Q: The target is a bacterial Knr4/Smi1-like domain-containing protein.

Target sequence: MNDINELRNKYISLYDDVDGVSKDYLDKIEQDLKVKLPEDFREISRFYGGGDIGGKSIHSFVFSDPTNLLGETLRIREAVGLPNRMVVIAEEDMSVIVMDTENKPSIIWIDSVEVTKLDKQDFISKPDVWDDFSDFFNYLLDEEEEERNNI

Starting minibinder: SERRRRLEAEARRLNQRAAALMRQRGVPEADVRAFENGSKDSLGALAAVADDEEVVLVPREYRQTLRAIRRLR

Modelled complex:
């Protein structure tokens, strides 16, 4: 898991803080959403619990926070036909980022107007995708690093 | 910066254009306003325009504009 160690080292170099979440938070998410969280997501959760990174606000993994991954996923499931295998990890202006816990590409960033198409994935506008959460997290770290170095 | 302000104004125009197209397609005003404001409560009502290419491609251009704003130093 040299990839995860490198991601952790890069994250620490940018944020100085390695507060992740306890296993109990992830277990509650799995229980309530009826999903199995990918192992790379669990490993990253040991040092990252959500928050601002690379110009995005990732939902908090802590379900007692006002805006959190568990609560927002349940809300979107109720509002639209979100497949139960999917977790909503971020909402940005006019877009949604989800994690497909069963299939690849796992991370899908789409326009909100097409959110009802997540089951069939018959998008008119081509989504931005990453194979798994660790690839997406690396992208976020690269974006954060570029922002800081382009002052 | 002036460049950032121009891009932010472009993003607002794109948001307004998406809203105008939604109104033309008969999306209820409350749902259009929720969309404009970024409210999560409108997502289900947008299904009526999900297959309308003219409406769908405006949000894509909006995201590209936001990326350009982020890349300004």
């Amino acid at each position: 898991m040299n990839d995860i160690n490198e991601l952790r080292n890069k994250y620490i170099s940018l944020y100085d803080d390695v507060d992740g979440v306890s296993k109990d938070y992830l277990d509650k998410i799995e229980q309530d959403l009826k999903v199995k969280l990918p192992e790379d997501f669990r490993e990253i959760s040991r040092f990252y619990g959500g928050g601002d990174i690379g110009g995005k606000s990732i939902h908090s993994f802590v379900f007692s926070d006002p805006t959190n991954l568990l609560g927002e996923t349940l809300r979107i499931r109720e509002a639209v036909g979100l497949p139960n295998r999917m977790v909503v990890i971020a909402e940005e202006d006019m877009s949604v980022i989800v994690m497909d816990t069963e299939n690849k590409p796992s991370i899908i960033w789409i326009d909100s107007v097409e959110v009802t198409k997540l089951d069939k994935q018959d998008f008119i506008s081509k989504p931005d995708v990453w194979d798994d959460f660790s690839d997406f997290f690396n992208y976020l770290l690269d974006e954060e690093e570029e922002e800081r170095n382009n002052i | 910066s002036e460049r950032r302000r121009r891009l932010e104004a472009e993003a607002r125009r794109l948001n307004q254009r998406a809203a105008a197209l939604m109104r033309q397609r008969g999306v209820p005003e409350a749902d259009v306003r929720a969309f404009e404001n970024g409210s999560k409560d409108s997502l289900g009502a947008l299904a009526a325009v999900a297959d309308d290419e003219e409406v769908v491609l405006v949000p894509r251009e909006y995201r590209q504009t936001l990326r350009a704003i982020r890349r300004l130093r």

A: All structures and binding effects discussed here are computed predictions, not measurements.

Q: The first change is L57R. The starting binder has no reliable placement on the target, so the partners of its L57 are unknown. Is the predicted result a better binder, a worse one or an equivalent?

A: A worse binder. It still has no reliable placement, so contacts cannot explain why. The starting sequence remains the current lead.

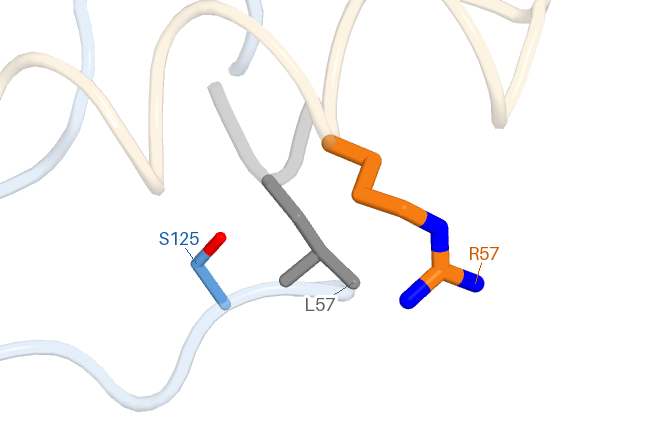
L57R near target S125, with the old side chain gray, the new one orange and the target's residues blue. Each close-up shows one of several predicted models, with close polar atoms joined by dashes; the description keeps to bonds found in a majority of the models.

Q: The partners of binder R63 are likewise unknown. True or false: R63I weakens predicted binding.

A: True, it becomes weaker. The binding arrangement is again too uncertain to suggest a reason, and R63 stays.

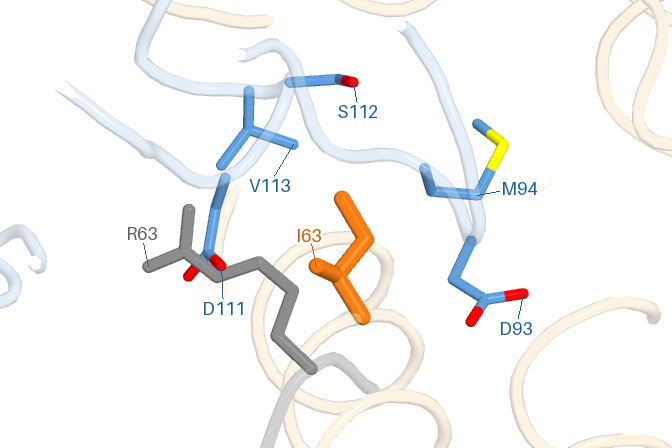
R63I, with the old binder laid onto the new pose, near target D93, M94 and D111.

Q: D41N and P59L alter binder helices 3 and 4, where neither original residue has known partners. Is this design modelled as tighter or looser than the current lead?

A: Tighter, and both changes carry forward. Binder L59 rests against target V113, while N41 has no consistent partner. Replacing proline may steady helix 4 and add hydrophobic contact, but neither change is tested alone.

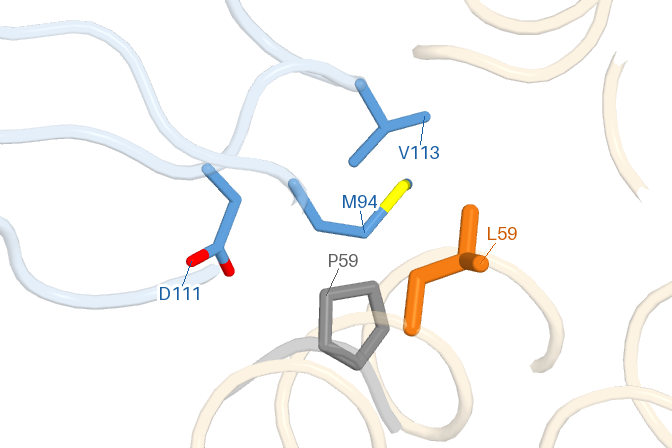
P59L beside target M94, D111 and V113.

Q: Binder loop residue K40 forms a salt bridge with target E72 and lies against the similarly charged R75. Is K40Y predicted to bind more strongly?

A: No, about equally, so K40 stays. Y40 finds no lasting contact. Binder L43 gains target V115, while binder R63 loses target W109 and D128. Losing attraction and repulsion together may roughly balance out.

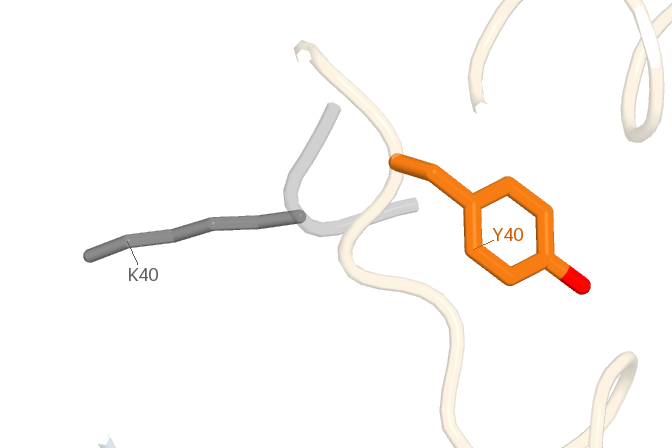
K40Y, with the old binder laid onto the new pose and no target residue close enough to draw.

Q: K40P replaces that same lysine, and Q64D changes a helix 4 residue with no regular target partner. Does the pair lose or gain predicted affinity?

A: It loses affinity and is dropped. P40 only grazes target R75, and D64 has no stable contact. Binder R63 and R67 gain target M94 and S95, respectively, but packing against target E114, I124 and W109 disappears. Those losses may explain the decline, and either change could cause them.

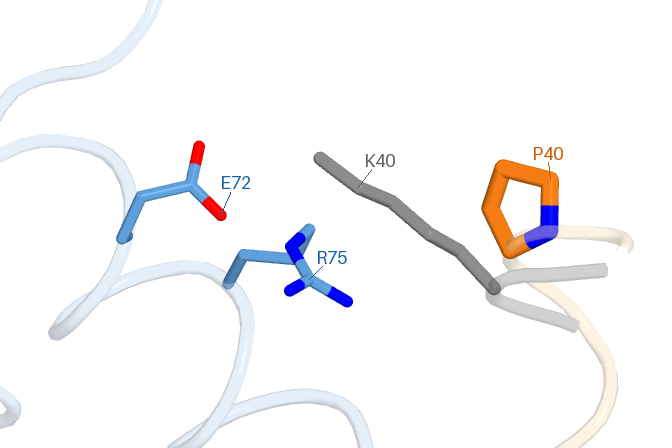
K40P near target E72 and R75.

Q: Now K40P comes with L43Y and V58L. Binder L43, in helix 3, touches target I76, while V58, in helix 4, has no consistent partner. Would this design be expected to lose grip?

A: No, its predicted grip tightens greatly, and it becomes the current lead. Y43 nestles against target I76, V80, E91 and V115 and hydrogen-bonds to E91. P40 brushes target R75, L58 has no lasting contact, and the salt bridges to target D128 vanish. Tyrosine plausibly suits this hydrophobic patch with a polar edge, although the gain belongs to the changes together.

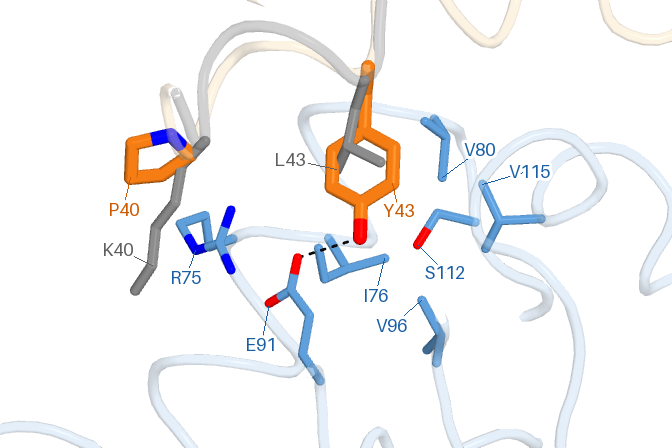
L43Y and K40P with target R75, I76, V80, E91 and V115.

Q: Binder L46 packs against target M94, S112 and V113, binder D51 pairs with target K117, and binder L66 touches target D93. How is the combination of L46M, D51A and L66W predicted to bind: better, worse or equivalently?

A: Far worse, so none is kept. M46 retains only target V113, and A51 and W66 have no stable partners. Helix 4 gains contacts elsewhere, apparently too little to compensate. The cost cannot be assigned to any one change.

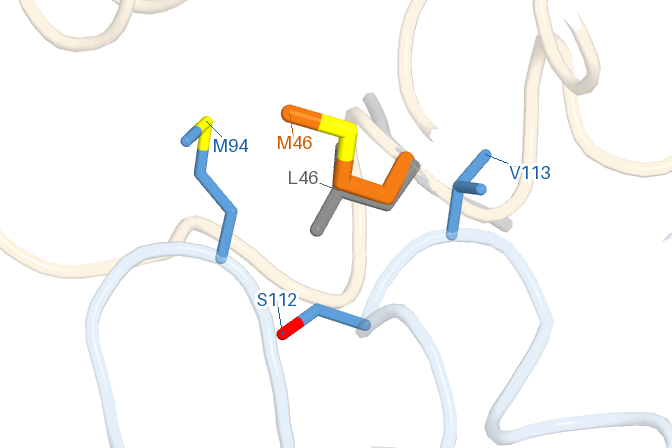
L46M beside target M94, S112 and V113.

Q: Y43D replaces the binder's tyrosine at target I76, V80, E91 and V115, and D51E lengthens the partner of target K117. True or false: the pair weakens computed binding.

A: True, it becomes much weaker, and the current lead stands. D43 gives up the ring's packing and puts a negative charge near target E91, probably repelling it. E51 only skims target K117 and I124, and binder L46 loses target M94, which may add to the cost.

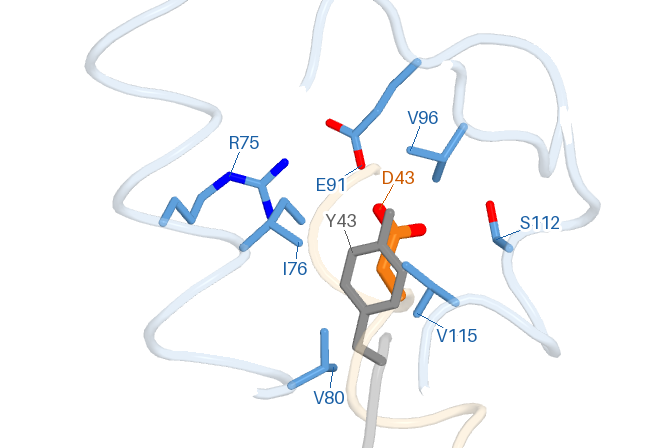
Y43D among target I76, V80, E91 and V115.

Q: D51A again replaces the partner of target K117. It comes with R60Q, at a helix 4 arginine that lies against target D111 and S125 and forms a salt bridge with D111. Is modelled binding tighter or looser?

A: Looser, so both are discarded. Q60 still touches target D111 and hydrogen-bonds to S125, but neither new residue can form a salt bridge. Binder R63 also loses target W109, and binder R71 loses target E143. Reduced charge pairing is a likely cause.

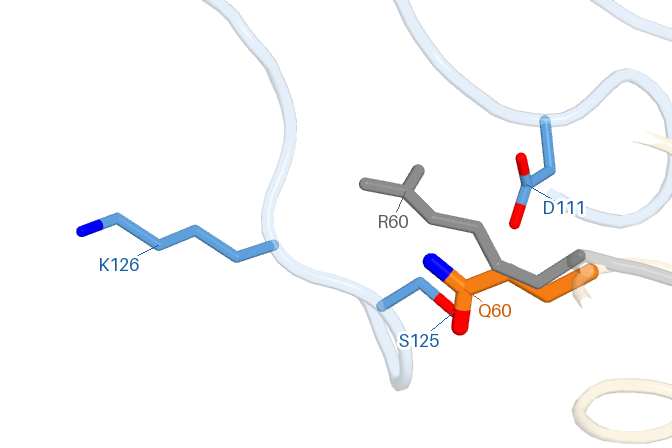
R60Q near target D111, S125 and K126.

Q: Binder A50 makes a backbone hydrogen bond to target K117, and binder E53 touches target I124. Binder R63 lies against target M94, S95 and W109 and pairs with D111. Do A50E, E53L and R63I give a stronger predicted binder?

A: No, a far weaker one, which is set aside. The binder shifts on the target. E50 keeps the backbone bond and adds target T116, L53 hardly reaches target I124, and I63 touches target M94 and D111 without a salt bridge. Binder V56, R60 and Y62 lose packing, so the rearrangement may outweigh the gains, including a bridge from binder R67 to target D111.

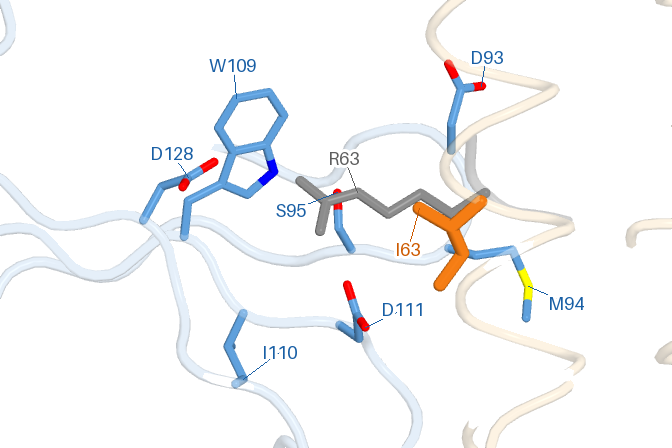
R63I among target M94, S95, W109 and D111.

Q: L46Y and L59V replace binder leucines that both touch target V113, with L46 also meeting target M94 and S112. Is predicted affinity lost or gained?

A: A great deal is lost, and both leucines stay. Y46 keeps the same partners, V59 adds target D111, and other contacts appear along helix 4. The contacts do not explain this result.

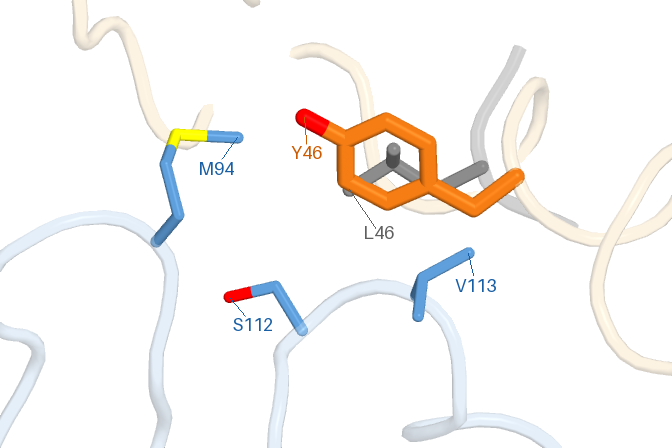
L46Y beside target M94, S112 and V113.

Q: In binder helix 4, L57 touches target I124 and L66 touches target D93. With L57F and L66F, would the modelled grip loosen?

A: Yes, sharply, so neither carries forward. Both rings keep those partners, and F57 adds target S125. Aromatic bulk may fit poorly here, but the contacts offer no clear explanation.

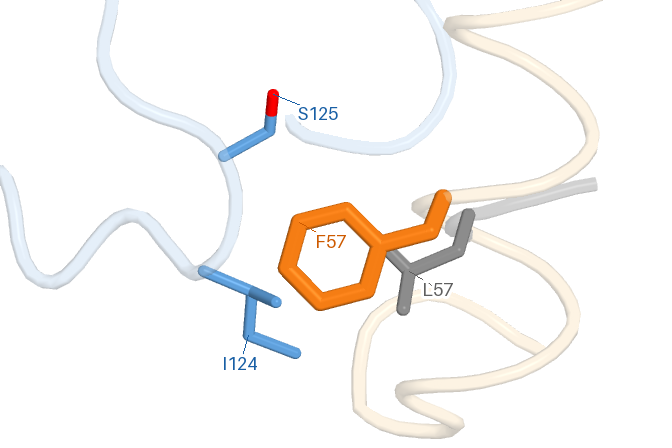
L57F near target I124 and S125.

Q: Y43F removes the binder hydroxyl at target E91, and V49L enlarges a helix 3 residue that just brushes target V113. Is the prediction better, worse or equivalent binding?

A: Worse, and the current lead holds. F43 keeps the packing and adds target S112, but lacks the hydrogen bond to E91. L49 still only brushes target V113, and binder R63 loses target W109. The hydroxyl probably matters, though V49L could share the blame.

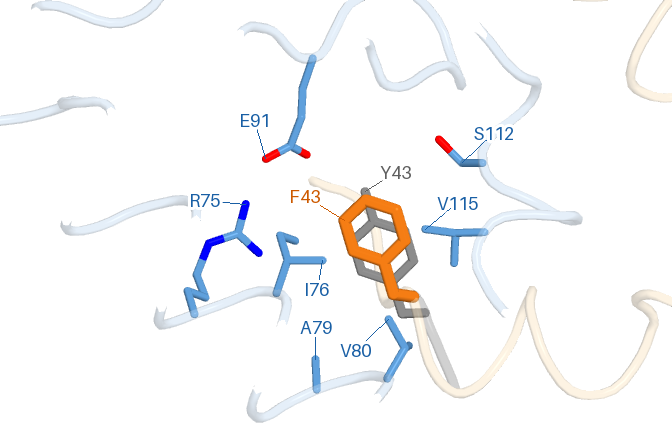
Y43F among target I76, V80, E91, S112 and V115.

Q: D51T alone replaces the binder's loop aspartate that pairs with target K117. True or false: predicted binding weakens.

A: False; it barely shifts, and D51 stays. T51 has no lasting partner, while binder Y43 gains target A79. The salt bridge seems dispensable, which suggests that the earlier losses involving position 51 owe more to the accompanying changes.

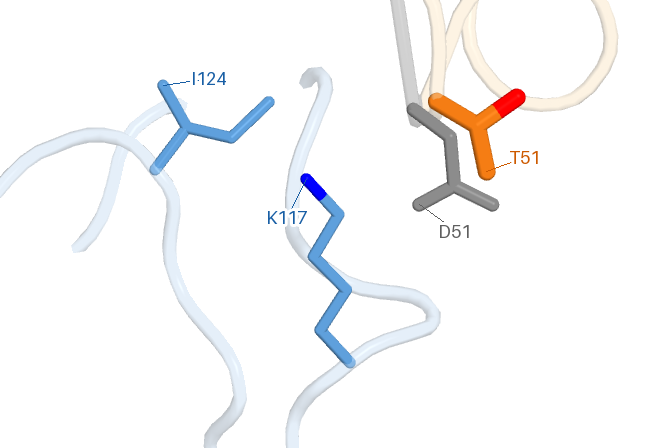
D51T near target K117 and I124.

Q: N41D changes a binder residue with no regular partner, Y43L replaces the ring at target I76, V80, E91 and V115, and D51G removes the partner of target K117. Is the design predicted to be tighter or looser?

A: Looser, so it is dropped. L43 makes only glancing contact with target R75, V80, S112 and V115, and neither D41 nor G51 holds a contact. This fits a preference for tyrosine at 43 without isolating it.

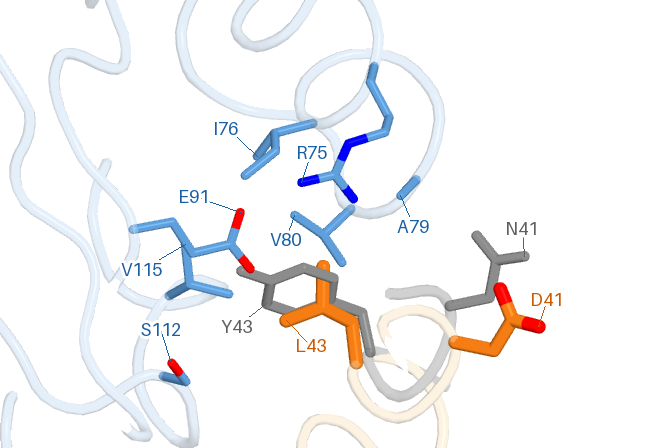
Y43L and N41D with target R75, V80, E91, S112 and V115.

Q: Binder S42, in helix 3, has no consistent contact with the target. Is S42M computed to bind more strongly than the current lead?

A: Yes, and it becomes the current lead. M42 packs against target M94, while binder R63 lets go of that residue and binder R60 gains a hydrogen bond to the backbone of target K126. The longer, nonpolar side chain probably covers surface that serine cannot reach.

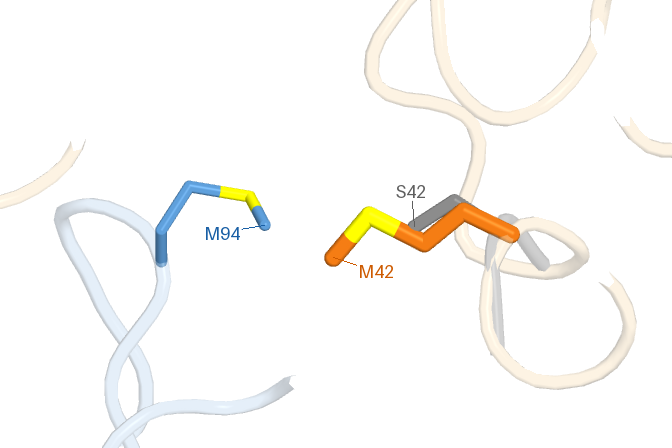
S42M beside target M94.

Q: E36Q neutralizes a residue in binder helix 2 that has no steady partner on the target. Does predicted affinity fall or rise?

A: Neither to any clear degree, so E36 stays. Q36 does not engage the target either, which probably explains the indifference.

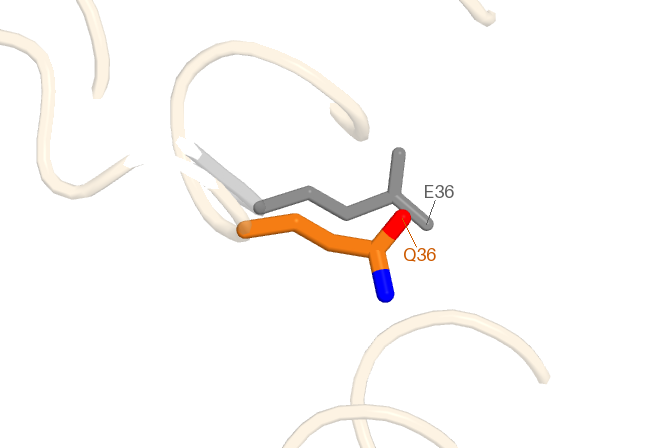
E36Q, with no target residue close enough to draw.

Q: N15Q and A30E alter binder helices 1 and 2, at positions without lasting target contact. Would the design be expected to lose grip?

A: No, its predicted grip stays about the same, and neither change is kept. Both new residues also lack stable partners, so they likely have little influence on the interface.

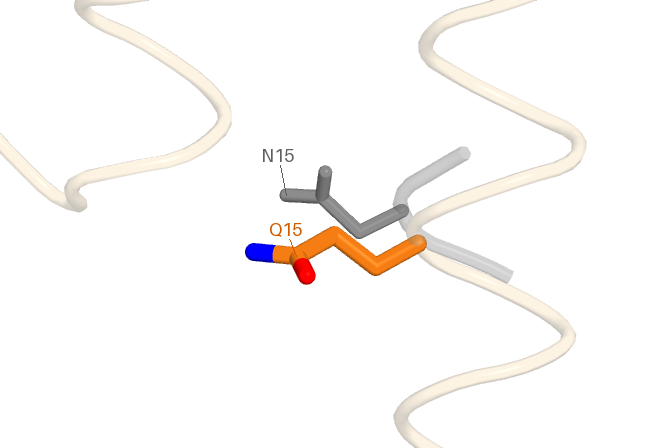
N15Q, with no target residue near enough to show.

Q: Which design is best overall?

A: The one carrying K40P, D41N, S42M, L43Y, V58L and P59L. It is predicted to bind far better than the start, with a confidently modelled interface.

Final sequence: SERRRRLEAEARRLNQRAAALMRQRGVPEADVRAFENGSPNMYGALAAVADDEEVVLLLREYRQTLRAIRRLR

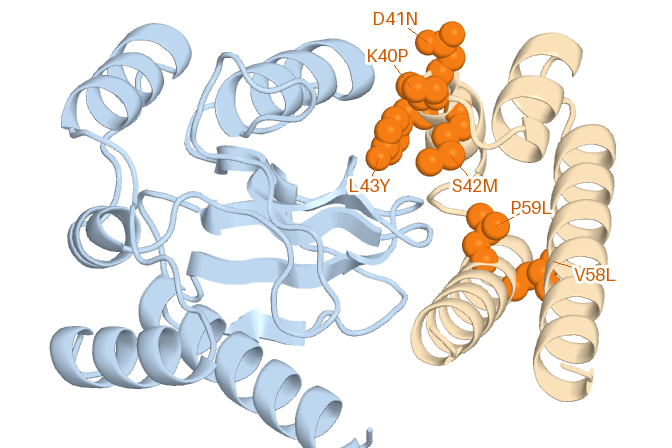
The whole final complex, with the target pale blue, the binder pale orange and side chains that differ from the start as orange spheres.

Q: What does this target want from a binder?

A: The predictions favor hydrophobic packing around target M94 and V113. Binder F35, M42, L46, Y62 and L66 gather at the former, and L46, V56 and L59 cover the latter. Methionine at 42 has the most direct support, since it helps as a lone change. At binder position 43, they favor tyrosine, with its ring against target I76, V80 and V115 and its hydroxyl available to E91.

They also favor arginines along helix 4, facing the target's acidic residues: binder R60 and R63 pair with target D111, R70 with target D93, and R71 with target E143. Binder positions 15, 30, 36 and 51 appear more forgiving.

Designs fare worse in the predictions when they replace binder Y43, remove the charge of R60 or R63, exchange L46 for methionine or tyrosine, or put aromatic rings at 57 and 66. Those warnings come mostly from combined changes, so each position's share remains uncertain.